# A minibinder against a Bacillaceae group-specific protein

The surface covered by this binder, on a group-specific protein from Bacillaceae, takes in a helical stretch, the loop beside it and a neighbouring patch of strand and loop. The binder, 74 residues long, lay against it with four strands.

Target sequence: MFDPTAFENMKVVIEGALYDRDLDGELSIFDRNDYINAAKLSRRYEVSFTDQPNCQHDLYCTFIMEAGLENLAAELLQSAHSDKLAGCQIFVKVSFKHQYETSIFQKIEETLKAIWGEERSIKQLILSDPFSNQSLITNEVVVAFNRLVYEEQMNDIEAMIDYMTLSLKELRTVILTSK

Starting binder sequence: SRVEELARERPGLPIEGMRTTRNRVVILGVDHYKDFVLLEVRDGDRTYYVVYTYLVRVGSDEPTLVDRNVFLVQ

Nothing was measured experimentally; all structures and binding effects are computational predictions. Each variant was built on, and compared with, the best design up to that point, called the parent sequence.

## Strands 2 to 4 across the target surface

F36H with Q74K placed far below the parent sequence in predicted binding. Binder Phe36 had rested on target Ala39 and Leu41, while binder Gln74 had hydrogen-bonded to target His81. The variant could not be positioned reliably. A more polar ring may suit that nonpolar patch poorly, but the two effects could not be separated.

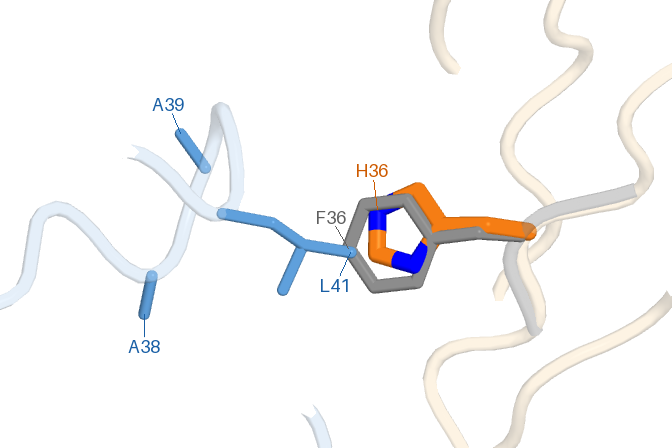
F36H overlaid on the parent pose near target Ala38, Ala39 and Leu41, with the old side chain gray, the new one orange and target residues blue. In every panel, a dashed line is a polar contact in that particular model; the text goes by what most predictions agree on, which may be fewer bonds.

Y49H produced tighter predicted binding and was carried forward. On binder strand 3, the tyrosine had lain against target Ala73, Ala74 and Leu77 and hydrogen-bonded to Ser79. Histidine kept only Ala74 and Leu77, but binder Thr21, Lys34 and Leu38 gained packing against target Leu41, Ala39 and Leu76, respectively. The smaller ring may have let the strands settle more favorably, outweighing the lost hydrogen bond.

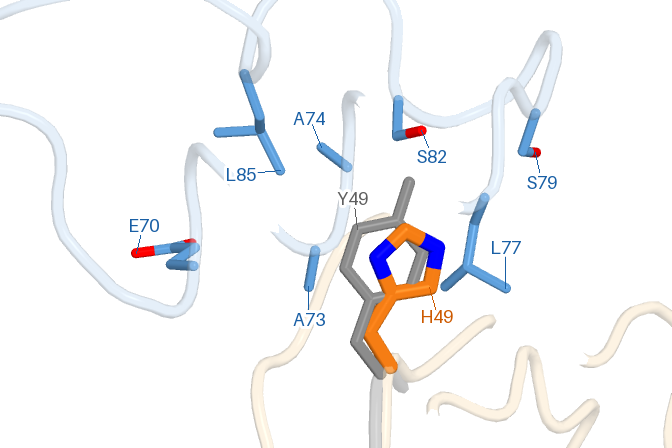
Y49H among target Ala73, Ala74, Leu77 and Ser79.

## Strand 1 and the Ser79 loop

Introduced together, T21N and E40R severely compromised the modelled affinity. Binder Thr21 had touched target Leu41 and Leu76, and binder Glu40 had hydrogen-bonded to target Ser79. No dependable complex emerged. Asparagine lacks the methyl group that threonine can offer leucines, and arginine replaces a hydrogen-bond acceptor with a longer donor of opposite charge, so either could have been responsible.

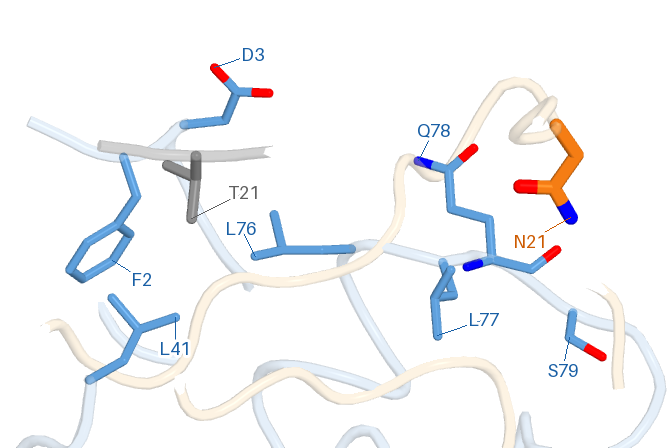
T21N overlaid on the parent pose near target Phe2, Leu41, Leu76 and Leu77.

The variant carrying R22W and E40L was predicted to associate far less readily than the parent sequence. Binder Arg22 had no persistent partner in the parent, whereas Glu40 made the bond to target Ser79, which a leucine side chain cannot form. That loss is a plausible cause, although the binding mode was uncertain and the bulky tryptophan may have contributed.

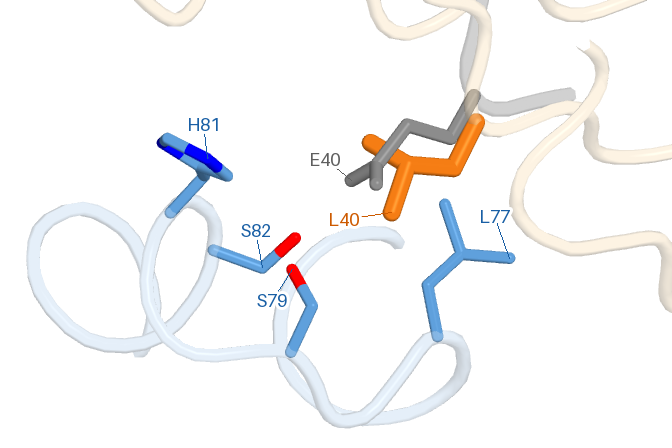
E40L beside target Leu77, Ser79, His81 and Ser82.

R22V, N23Y and F71K together would, on this prediction, make binding much weaker. In the parent, binder Arg22 was not engaged, Asn23 grazed target Met1, Ala38 and Leu41, and binder Phe71 covered target Leu69 and Glu70. Replacing that ring with a charged lysine probably sacrificed nonpolar packing, but without a trustworthy placement no single substitution could be blamed.

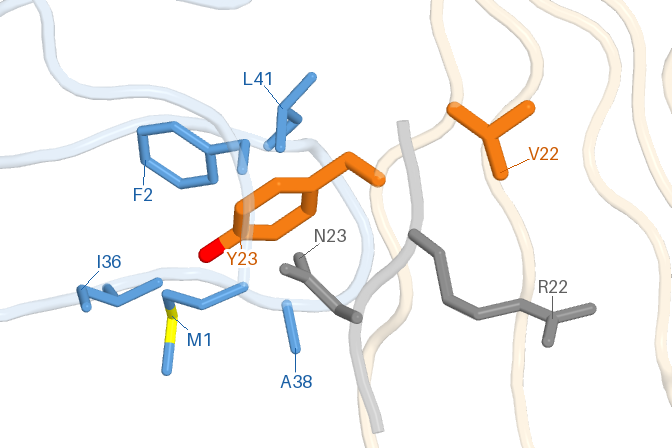
N23Y and R22V overlaid on the parent pose near target Met1, Phe2, Ile36, Ala38 and Leu41.

## The Phe2 and Ile36 patch

N23F with K34R ranked far above the parent sequence in computed binding, and both were kept. Where asparagine had only brushed the surface, binder Phe23 nestled against target Phe2, Ile36, Ala38 and Leu41. Binder Arg34 lay on target Ala39, as lysine had. Binder Phe36 also gained contact with target Ala38, and binder Arg42 a hydrogen bond to target His81. Covering a hydrophobic patch with a phenyl ring is the likeliest explanation, though neither substitution was tried alone.

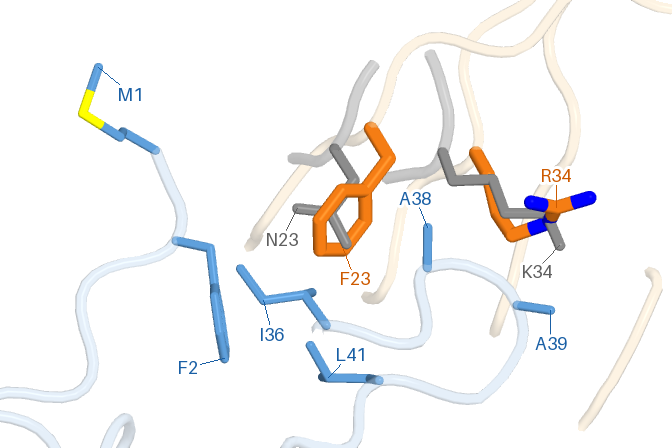
N23F and K34R with target Phe2, Ile36, Ala38, Ala39 and Leu41.

F23W with H49V produced much looser predicted binding. Binder Trp23 still met target Phe2, Ile36 and Ala38 but missed Leu41, while binder Val49 retained target Leu77 and lost Ala74. Binder Phe36 exchanged target Ala38 for Ala39, and Thr21 picked up target Leu76. The indole may have been too large for its site, the valine too short for its own, or both.

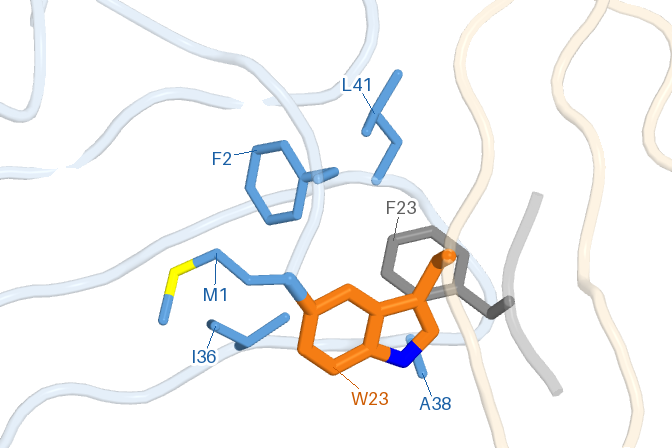
F23W near target Phe2, Ile36, Ala38 and Leu41.

## Around His81

Introduced alone, T47V left the expected affinity about the same and was not adopted. Both side chains leaned on target His81, although binder Val73 lost its contact with that residue. Threonine and valine are nearly the same shape, so the hydroxyl apparently mattered little here.

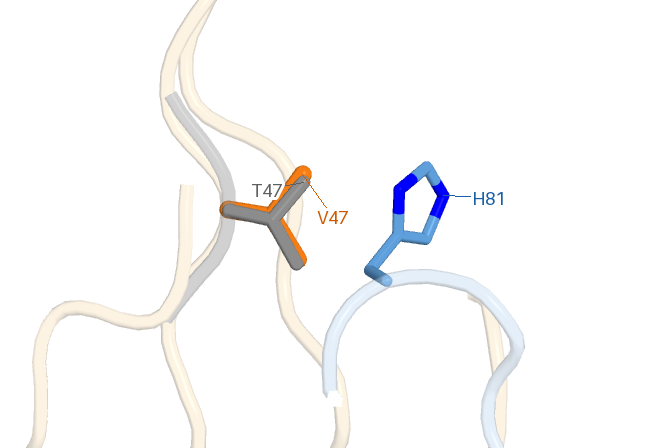
T47V next to target His81.

The F23L, L72E and Q74R variant was predicted to associate less readily than the parent sequence. Binder Leu23 reached the same target residues as phenylalanine, and position 72 remained at the fringe of target Glu70, but binder Arg74 lost the hydrogen bond to target His81. Elsewhere, binder Arg34 gained hydrogen bonds to the backbone of target Ala38 and Ala39, and Arg19 met target Leu77, while binder Thr21 and Phe36 let go of target Leu41 and Ala38, respectively. Thinner packing by leucine or the missing His81 bond could have outweighed those gains.

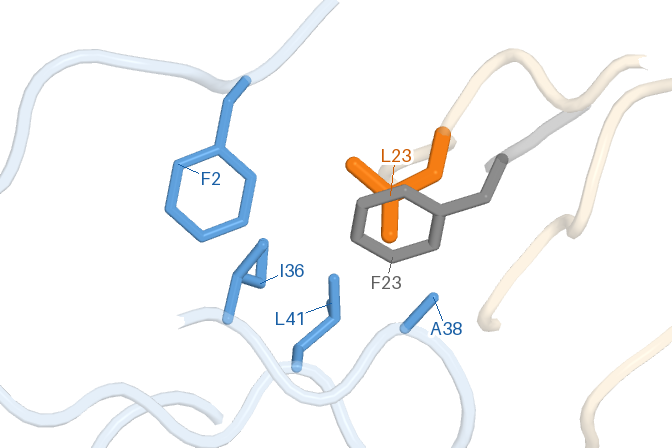
F23L near target Phe2, Ile36, Ala38 and Leu41.

## Leu69 and the nonpolar surface around Leu41

V51F with F71T fell far below the parent sequence in predicted binding. Binder Val51 and Phe71 had shared target Leu69, with the ring also reaching Glu70. The variant had no well-defined bound position. Adding a ring on strand 3 seemingly could not replace the one removed from strand 4, and may itself have crowded the site.

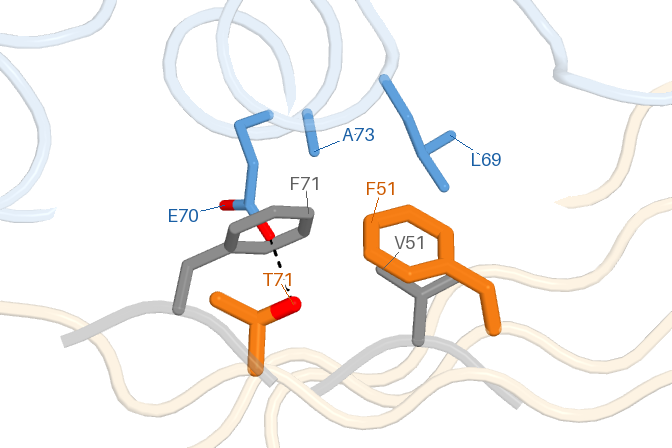
V51F and F71T beside target Leu69, Glu70 and Ala73.

T21M, F23I and F71M together produced looser modelled binding. Binder Met21 spread over target Phe2, Leu41 and Leu76 but gave up threonine's hydrogen bond to the Phe2 backbone. Binder Ile23 no longer reached target Ile36, while Met71 preserved the contacts with target Leu69 and Glu70. Binder Arg34 again bonded to the target backbone, and Phe36 traded target Ala38 for Ala39. Aliphatic side chains may have covered these surfaces less well than the two flat rings.

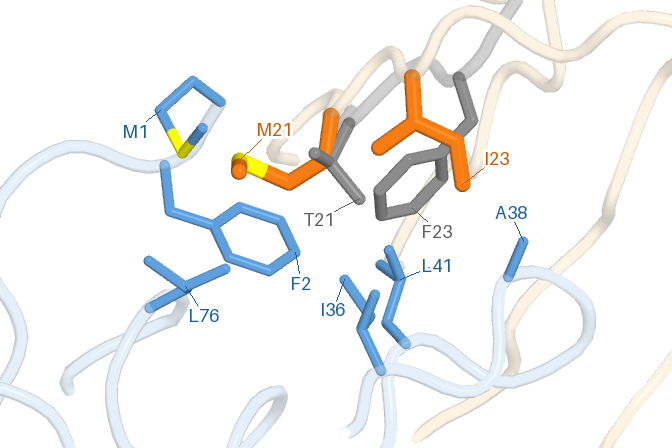
F23I and T21M with target Phe2, Ile36, Ala38, Leu41 and Leu76.

Introduced as a set, F36Y, L38W and F71Y greatly reduced the predicted affinity. Binder Phe36 had sat against target Ala38, Lys40 and Leu41, binder Leu38 against target Ala73, Leu76 and Leu77, and binder Phe71 against target Leu69 and Glu70. No convincing arrangement was obtained. Every substitution added bulk and a polar group, which suggests that at least one of these sites had little room for them.

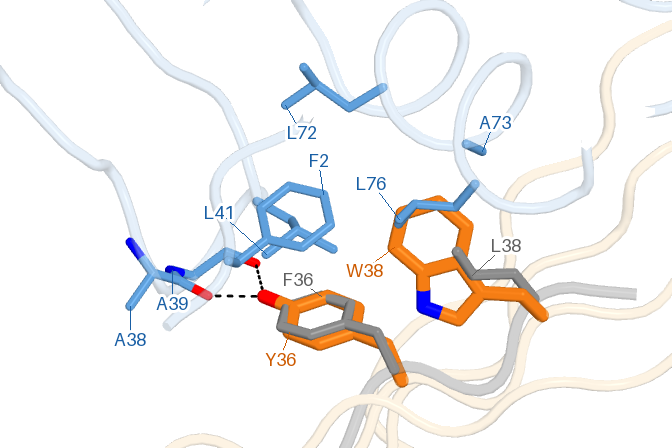
F36Y and L38W near target Ala38, Ala39, Leu41, Ala73 and Leu76.

The variant with T21V, L28N and T47I was expected to associate more readily, and it became the parent sequence. Binder Val21 kept target Leu41 and swapped the hydrogen bond to the Phe2 backbone for packing against that residue. Binder Ile47 stayed on target His81, while loop position 28 made no lasting contact before or after. Binder Phe36 added target Ala39, and Arg42 lost its bond to target His81. A better nonpolar match at position 21 is a reasonable reading, but the gain belongs to the three together.

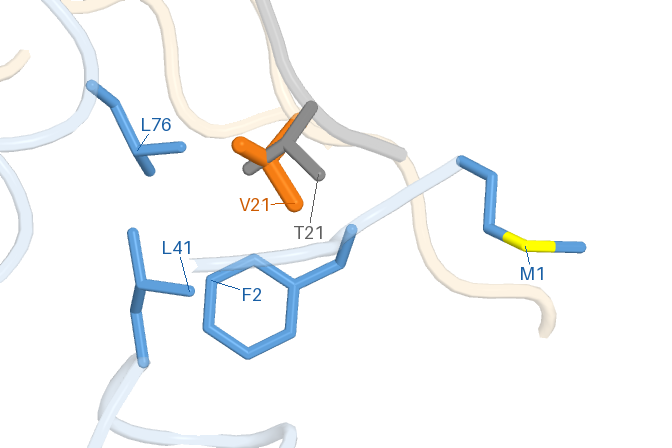
T21V among target Met1, Phe2, Leu41 and Leu76.

## The Leu77 helix and its adjoining loop

E16L, G17P and E40Y would, by this calculation, make binding much weaker. Binder Glu16 and Gly17 had only skimmed target His81 and Leu77, respectively, while binder Glu40 held target Ser79. The variant's placement was unresolved. Proline could have distorted strand 1 by removing a backbone hydrogen-bond donor, and tyrosine could have disrupted the Ser79 bond.

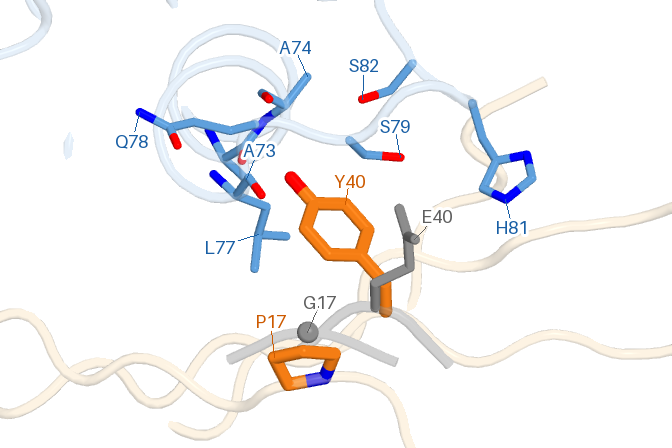
E40Y and G17P overlaid on the parent pose near target Leu77, Ser79, His81 and Ser82.

The set V21A, R42T and H49F underperformed the parent sequence in predicted binding. Binder Ala21 kept target Leu41 but lost Phe2, and binder Thr42 lacked arginine's glancing contact with target His81. Binder Phe49 added target Ala73, Ser79 and Ser82 to histidine's Ala74 and Leu77. That broader contact either failed to offset the shortened side chains or was itself unfavorable.

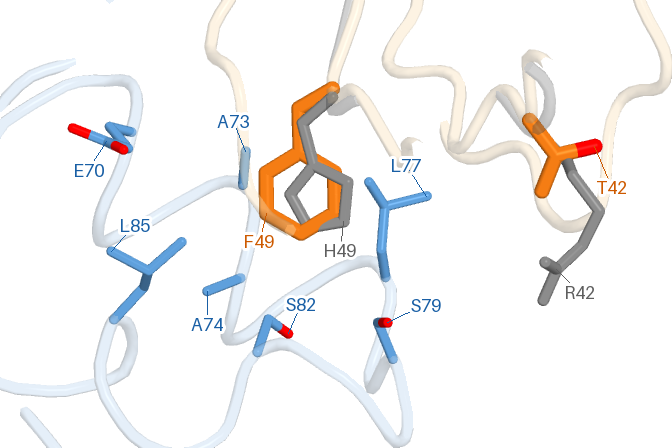
H49F and R42T with target Ala73, Ala74, Leu77, Ser79 and Ser82.

H49L alone placed below the parent sequence in computed affinity. Leucine kept target Ala74 and gained Ala73 and Ser82, but lost Leu77. Since tyrosine had touched Leu77 and also trailed histidine, that contact alone cannot explain the preference. A compact, flat, partly polar ring may simply fit best where the helix meets the loop.

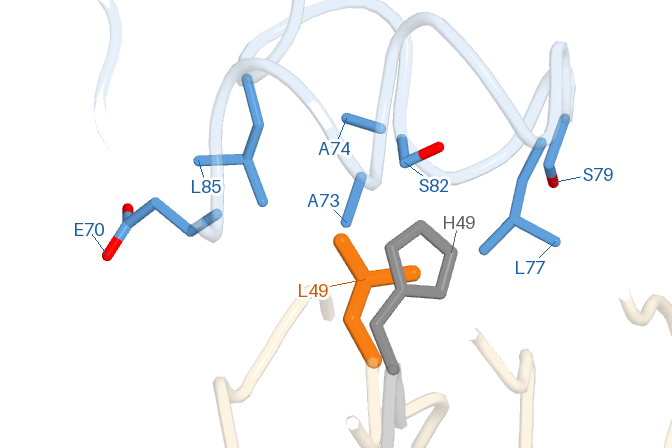
H49L among target Ala73, Ala74, Leu77 and Ser82.

## The interface as a whole

The best design carried T21V, N23F, L28N, K34R, T47I and Y49H. Its predicted binding was far better than that of the start, and its interface was modelled with confidence.

Final binder sequence: SRVEELARERPGLPIEGMRTVRFRVVINGVDHYRDFVLLEVRDGDRIYHVVYTYLVRVGSDEPTLVDRNVFLVQ

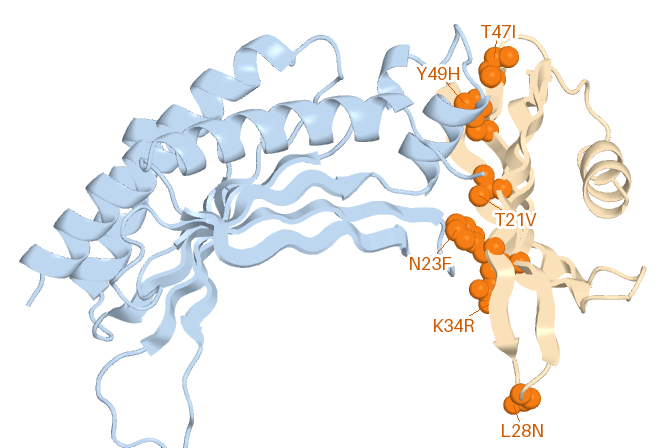
The whole final complex, with the target pale blue, the binder pale orange and side chains that differ from the start as orange spheres.

The predictions favored nonpolar cover for the target patch of Phe2, Ile36, Ala38, Ala39 and Leu41, supplied by phenylalanine at binder positions 23 and 36 and valine at 21, with Arg34 alongside. Against target Ala73 to Leu77 they favored binder Leu38 and, on the most direct evidence, histidine at 49 over tyrosine or leucine. Binder Val51 and Phe71 covered target Leu69. The polar contacts to preserve ran from binder Arg19 to the target Leu76 backbone, from Glu40 to target Ser79 and from Gln74 to target His81, while binder position 47 accepted threonine, valine or isoleucine.

The predictions disfavored variants that replaced binder Phe23, Glu40 or Phe71, added bulk or polarity at 36 and 38, or put proline in strand 1. Those substitutions all came in combinations, so each is a caution and none is proven individually.